Researcher: The target is a phage protein from Morganellaceae: MANSERKVMDNSASKPMDSRNNITVPRRIAGTSFNDNLLNSLNNIAHTRSFLEEGATVFDLPNYVVPQGYRLMKSCKKNQYRMVTTGEEPETIYLLELKLRTDIVFGETTCTQIKVWRTISHLHRNNIGDLPRIFFIHLLDNHSIMVTDEEHTRDGQRFWEIMISWAFYQRYYIYASDSTLEDRPLTQIHTESEFFEQWINQLWGRDIDVYTHKLIVISKHPLL

The starting design is an 81-residue minibinder: EMSLEEFLEEIREEFGGDFDDVYEIFEEIFEEFERRGVKTISDIDIEELSEELYKKLEDRGSDFENWEDAMELIFFLRRRR

Here is the predicted structure of the unmutated complex.
Amino acid sequence: MANSERKVMDNSASKPMDSRNNITVPRRIAGTSFNDNLLNSLNNIAHTRSFLEEGATVFDLPNYVVPQGYRLMKSCKKNQYRMVTTGEEPETIYLLELKLRTDIVFGETTCTQIKVWRTISHLHRNNIGDLPRIFFIHLLDNHSIMVTDEEHTRDGQRFWEIMISWAFYQRYYIYASDSTLEDRPLTQIHTESEFFEQWINQLWGRDIDVYTHKLIVISKHPLL
Amino acid sequence: EMSLEEFLEEIREEFGGDFDDVYEIFEEIFEEFERRGVKTISDIDIEELSEELYKKLEDRGSDFENWEDAMELIFFLRRRR
Repeated sequence: MANSERKVMDNSASKPMDSRNNITVPRRIAGTSFNDNLLNSLNNIAHTRSFLEEGATVFDLPNYVVPQGYRLMKSCKKNQYRMVTTGEEPETIYLLELKLRTDIVFGETTCTQIKVWRTISHLHRNNIGDLPRIFFIHLLDNHSIMVTDEEHTRDGQRFWEIMISWAFYQRYYIYASDSTLEDRPLTQIHTESEFFEQWINQLWGRDIDVYTHKLIVISKHPLL
Repeated sequence: EMSLEEFLEEIREEFGGDFDDVYEIFEEIFEEFERRGVKTISDIDIEELSEELYKKLEDRGSDFENWEDAMELIFFLRRRR
């Protein structure tokens, strides 16, 4: 089965800037909508045309050269980016949508949700090269990132495992945020082995609608 | 106890030609480990393997599919140990 899609559930809670104890536990949002719109080619073409018609501009991602036959676009209306094919019937092959908050960590913009969708086409995946990692690095240069676990496929879990493993290699700071508790305490995860041995099974969701999960937070800077 | 060479043969059988670029990277790393006296996969320091692997993937400007393939081989190794 080659059906893969990654979604990042919104784990944002609206809270006052100065309060560490005023945390709203977010509800997991069922996240099959990207596959419903993008997996089927005819639906993908229609959805992509709507995205472009609503207003989108070329986005220049640092350290990435867009290959021939594609365009990297940013929505003018929302924090959504897409790699699309060129031509009369453009298709989305990669989608990234962000939610950014300034009221989570003092003095920082936190990316509280990343929703990612990637085509199942190995041809397109190969053609866009290392876009997923380069985009993630760009986001970390500007934000702390919270990883959610909604509807991870094997391919989606691999993406996050790669990026978490890479973050350990870069000596970035990785934490588990315990969303089962009201104040969502952070516990630092110190090594890749600790992550894979003690934490990984708590992330990739046993039930879609249960607040029993830990969420991973990745940051270039210490948060505790 | 599985030797490093036996593991390299096993991953080629299990994953096939789609992983060819990554096999070469694993071979390079395993040759260095063998020179230092690492004899079986249970003696491999996974953290060190991961660090060397990521360095080589970055230095080569590898596509994200190669990162995915490499991680799959790491998970396979973890299961075999």

Where do they meet?

Modeller: The binder's third and fourth helices lie against a mostly helical site. There the target offers a hydrophobic patch around P132, F159 and I162, the aromatics W166, Y169 and F196, and charged residues including R118, R133, R158 and E192. Every residue numbered above 81 is the target's. Nothing here is assayed: the structures and all effects on binding are a model's predictions.

Researcher: What does E65->D do in helix 4?

Modeller: E65 starts with a hydrogen bond to the target's H122. By the model, the variant is about as likely to bind, so the starting design remains the running best. The shorter aspartate forms salt bridges with R118 and R125 instead, apparently an even trade.

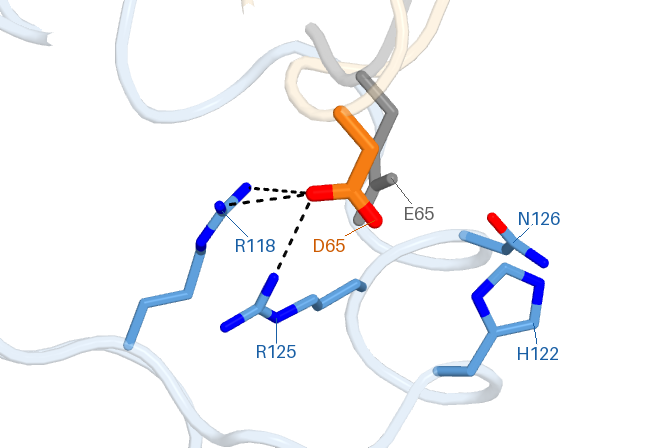
E65->D beside target R118, H122, R125 and N126, with the old side chain gray, the new one orange and target residues blue. Dashes in these pictures mark polar contacts in a single prediction; the text counts only contacts that most of the models share.

Researcher: And F64->D with E68->Y?

Modeller: F64 nestles among P132, R133, F159, I162 and M163, its backbone hydrogen-bonded to that of G129. E68 pairs with R118 and contacts R158 and I162. This variant is far less likely to bind, by the model, and cannot be placed reliably. Putting a charge into a hydrophobic patch and removing a salt bridge could both contribute.

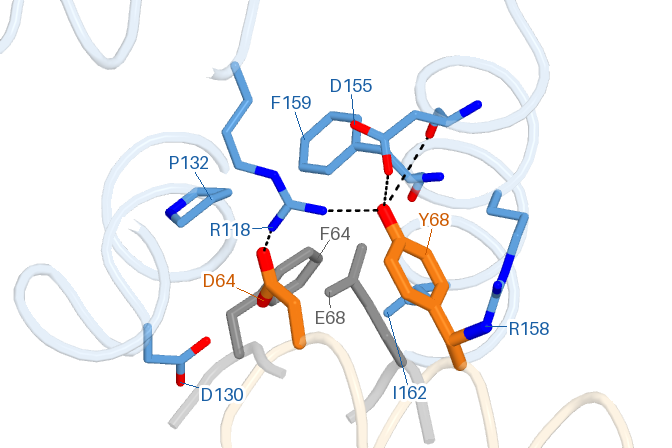
F64->D and E68->Y with target R118, P132, R158, F159 and I162.

Researcher: What about E47->D and E51->N in helix 3?

Modeller: E47 hydrogen-bonds to S193 and the backbone of E192, close to E192's negative charge. E51 rests on Y169 and pairs with R171. The model finds this variant more likely to bind, and it becomes the running best. D47 keeps the S193 bonds, while N51 keeps Y169 but loses the salt bridge. Elsewhere, K55 reaches Y169, M71 reaches R158 and F196, and Y54 loses a hydrogen bond to S165. Shorter side chains may let the helices settle better, though neither mutation can be credited alone.

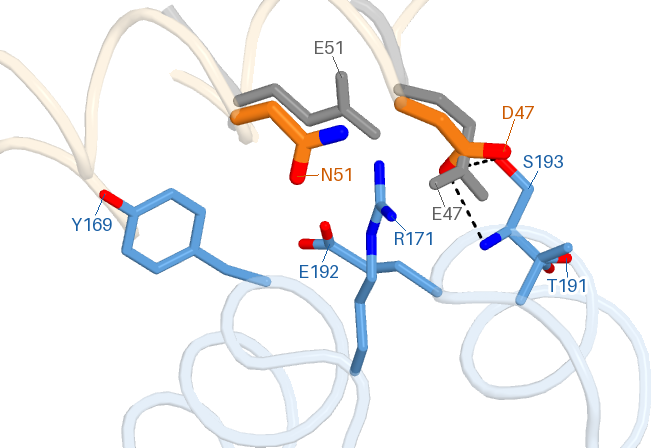
E47->D and E51->N with target Y169, R171, E192 and S193.

Researcher: How does D59->E with R80->L fare?

Modeller: Neither D59 in helix 3 nor R80 in helix 4 has a lasting target contact. The predicted chance of binding is essentially unchanged, and the running best stays. The replacements also stay clear of the target, which probably explains it.

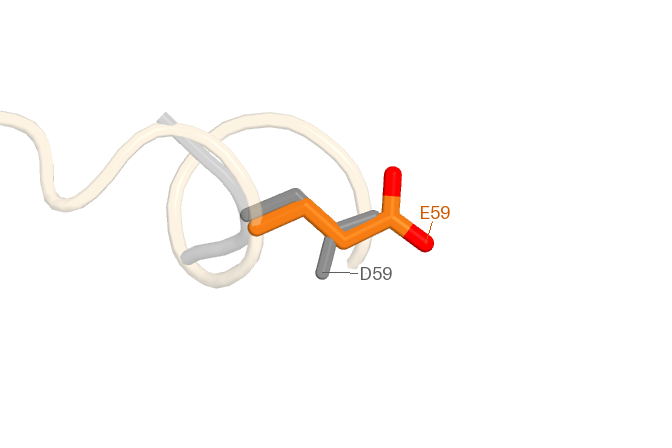
D59->E, with no target residue near enough to draw.

Researcher: What happens with E58->P?

Modeller: E58, in helix 3, forms a salt bridge with R133 and a hydrogen bond with Y169. Binding becomes less likely, by the model. Proline makes no stable contact, and although Y54 switches its hydrogen bond from E192 to S165, D63 loses G129 and M71 loses R158. The missing charge and proline's tendency to distort helices are both plausible causes.

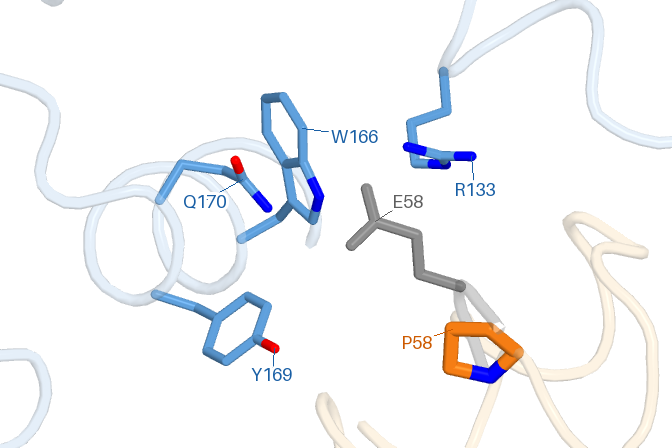
E58->P with target R133, W166, Y169 and Q170.

Researcher: And Y54->L together with F64->D?

Modeller: Y54, in helix 3, lies against S165 and Y169 and hydrogen-bonds to E192, while F64 occupies the hydrophobic patch. The model makes this variant far less likely to bind and finds no dependable arrangement for it. Both variants containing F64->D behave this way, which casts suspicion on it, but each carries a second mutation.

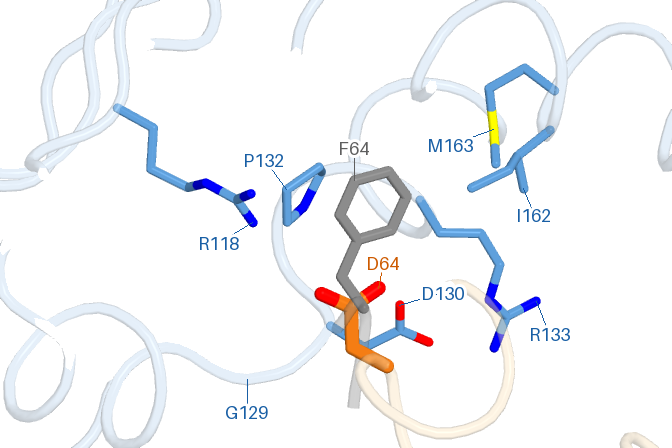
F64->D with target G129, P132, R133, I162 and M163.

Researcher: What of S3->T and D63->S?

Modeller: Both sit in binder loops, S3 without a steady partner and D63 against the target's G129. The variant is no more or less likely to bind, by the model, and is not kept. Serine still touches G129 and threonine adds no contact, suggesting that position 63 can do without its charge.

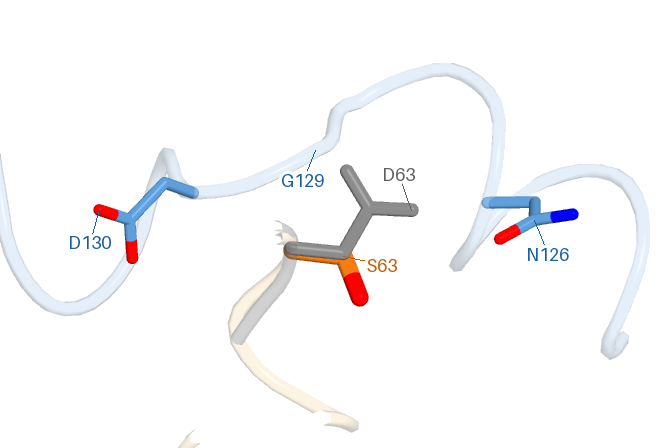
D63->S with target N126, G129 and D130.

Researcher: What does Y54->L do alone?

Modeller: It replaces the tyrosine that touches S165 and Y169 and bonds to E192. By the model, this variant is more likely to bind, and it is the new running best. Leucine retains S165 and Y169 without the hydrogen bond, so a smaller nonpolar side chain may fit this surface better. That also points to F64->D as the damaging half of the earlier pair.

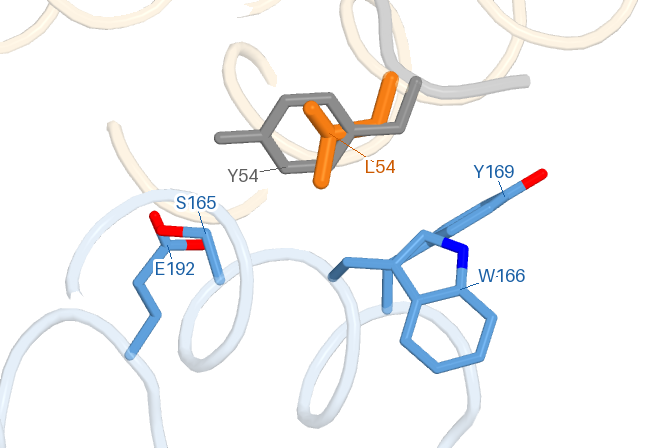
Y54->L with target S165, W166, Y169 and E192.

Researcher: How about E65->S with E68->L?

Modeller: E65 now only grazes R125, whereas E68 pairs with R118 and leans on I162. The predicted likelihood of binding falls sharply, with no trustworthy placement. Removing two acids near target arginines probably costs electrostatic attraction. E68 has more contacts to lose, but the effects are not separated.

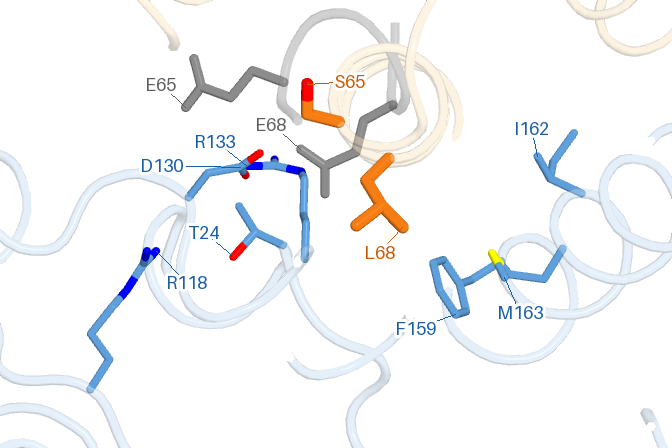
E65->S and E68->L with target R118, R133, F159 and I162.

Researcher: And S62->K with M71->I?

Modeller: S62, in the loop, brushes D130, and M71, in helix 4, sits against I162 and S165. This pair is much less likely to bind, by the model. K62 has no steady partner and I71 keeps both neighbours, but E58 loses its R133 salt bridge, F64 its G129 backbone bond, and W67 its I162 contact. Either the altered loop or the stiffer, branched isoleucine might shift the binder.

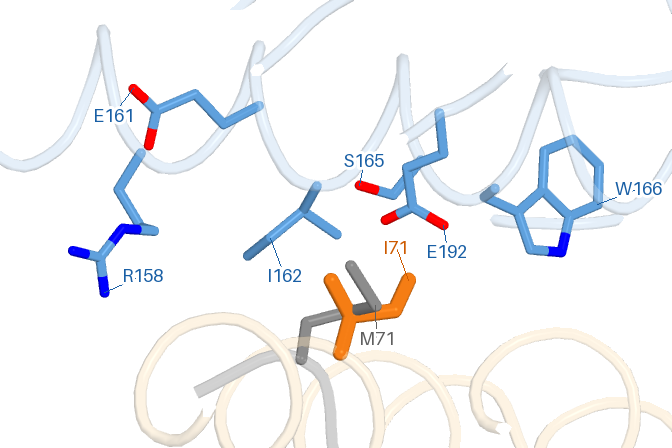
M71->I with target R158, E161, I162 and S165.

Researcher: What comes of D47->N?

Modeller: D47 hydrogen-bonds to the side chain and backbone of S193, near the like-charged E192. The model rates the variant far less likely to bind and cannot settle on a complex. One might expect removing the repulsion to help, but the carboxylate may matter more as a hydrogen-bond acceptor, a job asparagine's neutral amide does less well.

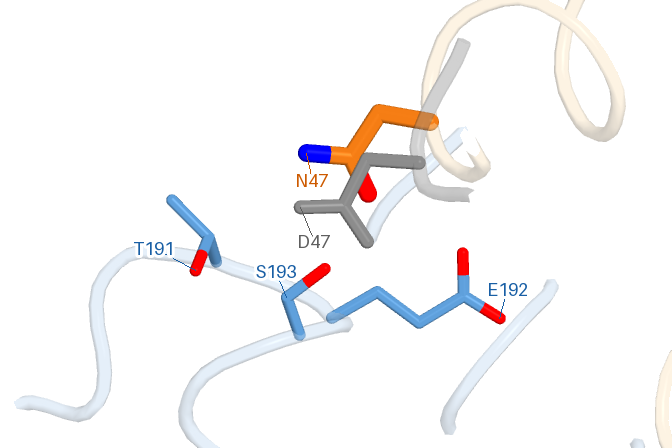
D47->N with target T191, E192 and S193.

Researcher: What about S50->D and R78->Y?

Modeller: S50, in helix 3, hydrogen-bonds to E192. R78, in helix 4, forms a salt bridge with that same glutamate and lies on F196. Binding is far less likely, by the model, and the geometry is uncertain. Together the mutations put an acid beside E192 and remove its positive partner, so repulsion is a reasonable guess.

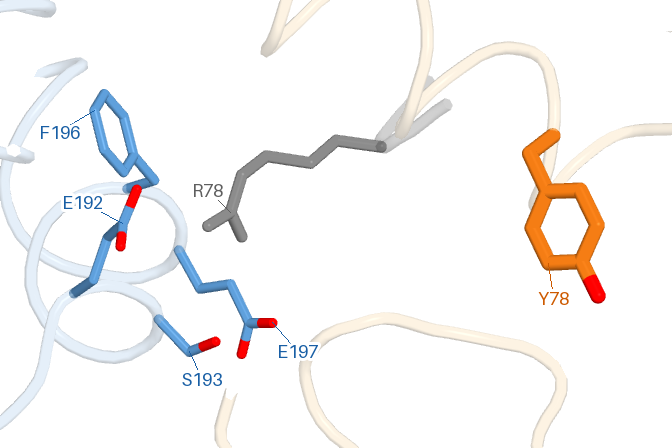
R78->Y, with the variant overlaid on the earlier design's pose, beside target E192, S193, F196 and E197.

Researcher: And E68->W with E72->Y?

Modeller: These helix 4 glutamates pair with R118 and R158 respectively. The variant comes out far less likely to bind in the model, with no reliable docking. Aromatics cannot replace those salt bridges, and their bulk may crowd the interface.

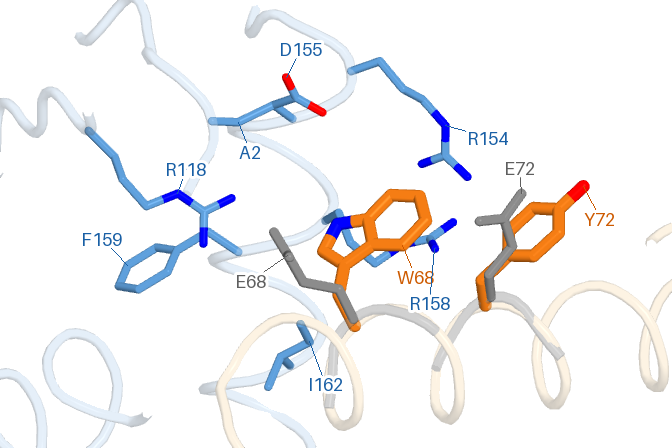
E68->W and E72->Y, overlaid on the earlier design's pose, with target R118, R158, F159 and I162.

Researcher: What does D63->L do?

Modeller: D63 rests against G129. With leucine, the design is less likely to bind, by the model. The G129 contact persists, so the contacts don't explain the drop. Since serine is tolerated, this loop may prefer a small polar residue.

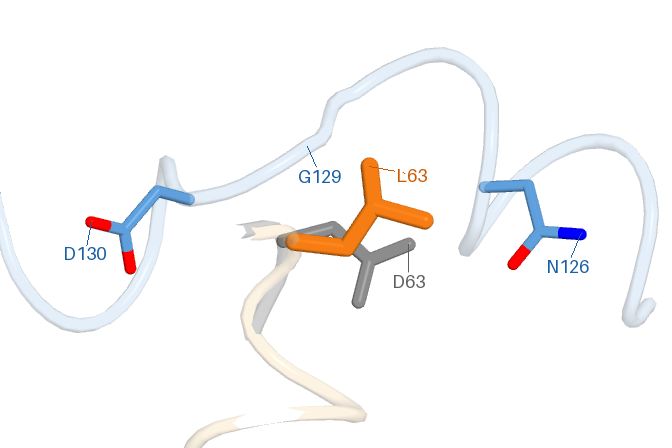
D63->L with target N126, G129 and D130.

Researcher: And E68->D?

Modeller: E68 reaches R118 and touches I162. The model judges the variant less likely to bind. Aspartate keeps I162 but pairs with R158, while E65 picks up R118. Because the charge is unchanged, glutamate's extra reach appears to matter.

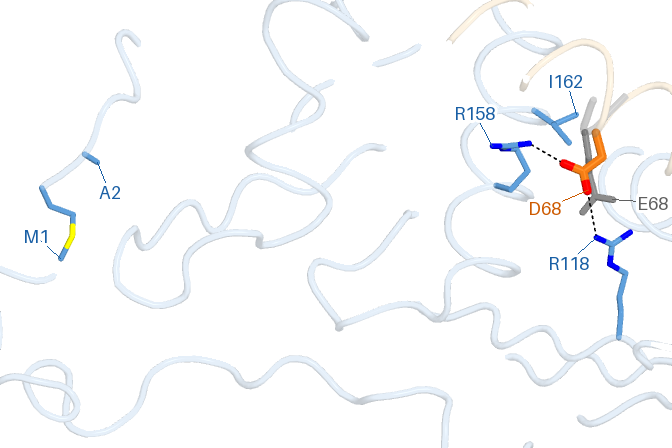
E68->D with target R118, R158 and I162.

Researcher: How does S50->K with L54->Y turn out?

Modeller: S50 bonds to E192, and L54 lies against S165 and Y169. By the model, the result is far less likely to bind. K50 forms a salt bridge with E192, Y54 adds a hydrogen bond to S165, and E58 gains bonds to W166 and Q170, yet D47 loses its hold on S193. The longer lysine may displace that end of the helix, but tyrosine also undoes an earlier gain, so the blame cannot be divided.

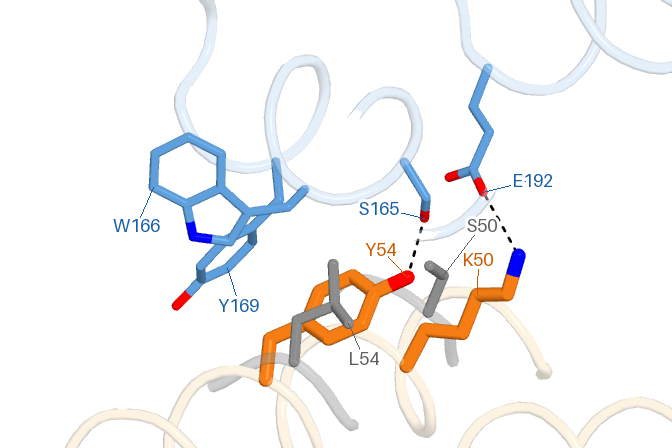
S50->K and L54->Y with target S165, W166, Y169 and E192.

Researcher: What about L54->I with K56->Y?

Modeller: L54 touches S165 and Y169, while K56, also in helix 3, has no regular target contact. This variant is more likely to bind, by the model, and becomes the running best. Isoleucine keeps both neighbours and adds W166, and E58 moves its hydrogen bond from Y169 to W166. Y56 makes no steady contact. Better packing at 54 is plausible, though an indirect effect of Y56 cannot be excluded.

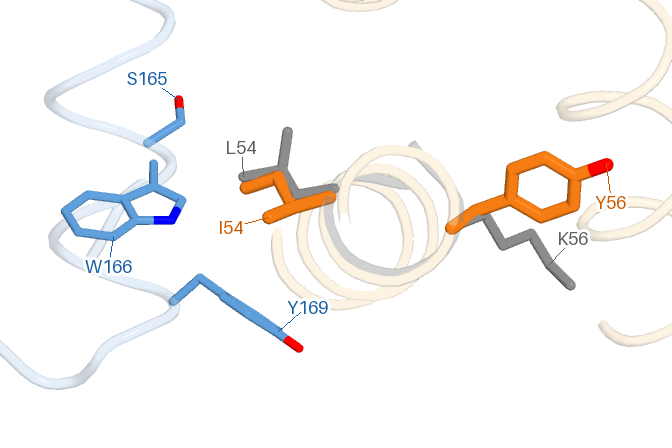
L54->I and K56->Y with target S165, W166 and Y169.

Researcher: Which design is best overall?

Modeller: That last one, carrying E47->D, E51->N, Y54->I and K56->Y: EMSLEEFLEEIREEFGGDFDDVYEIFEEIFEEFERRGVKTISDIDIDELSNELIKYLEDRGSDFENWEDAMELIFFLRRRR

By the model, it is far more likely to bind than the starting design, and its interface is predicted with confidence.

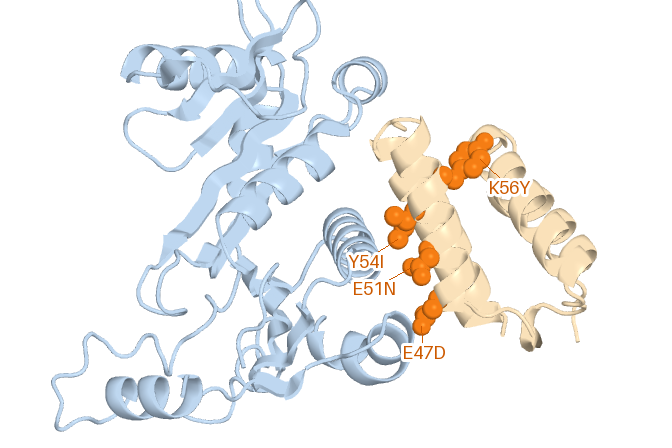
The whole final complex, with the target pale blue, the binder pale orange and side chains that differ from the start as orange spheres.

Researcher: So what does this target want from a binder?

Modeller: The predictions favor a hydrophobic centre flanked by well-placed acids. In the centre, binder F64 sits among target P132, F159 and I162, with W67 and M71 also against I162. Position 54 does better with leucine than tyrosine against S165 and Y169, and the best design has isoleucine there, alongside Y56.

Around that centre, they favor glutamates at 58, 68 and 72, facing target R133, R118 and R158. Length seems to count as well as charge at 68, while the evidence for 72 comes only from a paired mutation. At the other end, they favor aspartate at 47 to hold S193, with S50 and R78 meeting E192, though those two are never changed alone. Position 63 suits a small polar residue, and 65 accepts either acid.

The predictions argue against aspartate at 64, asparagine at 47, proline at 58, leucine at 63 and a shorter acid at 68. Paired mutations also warn against nonpolar or aromatic residues at 68, a charge of either sign at 50, and lysine at 62 combined with isoleucine at 71.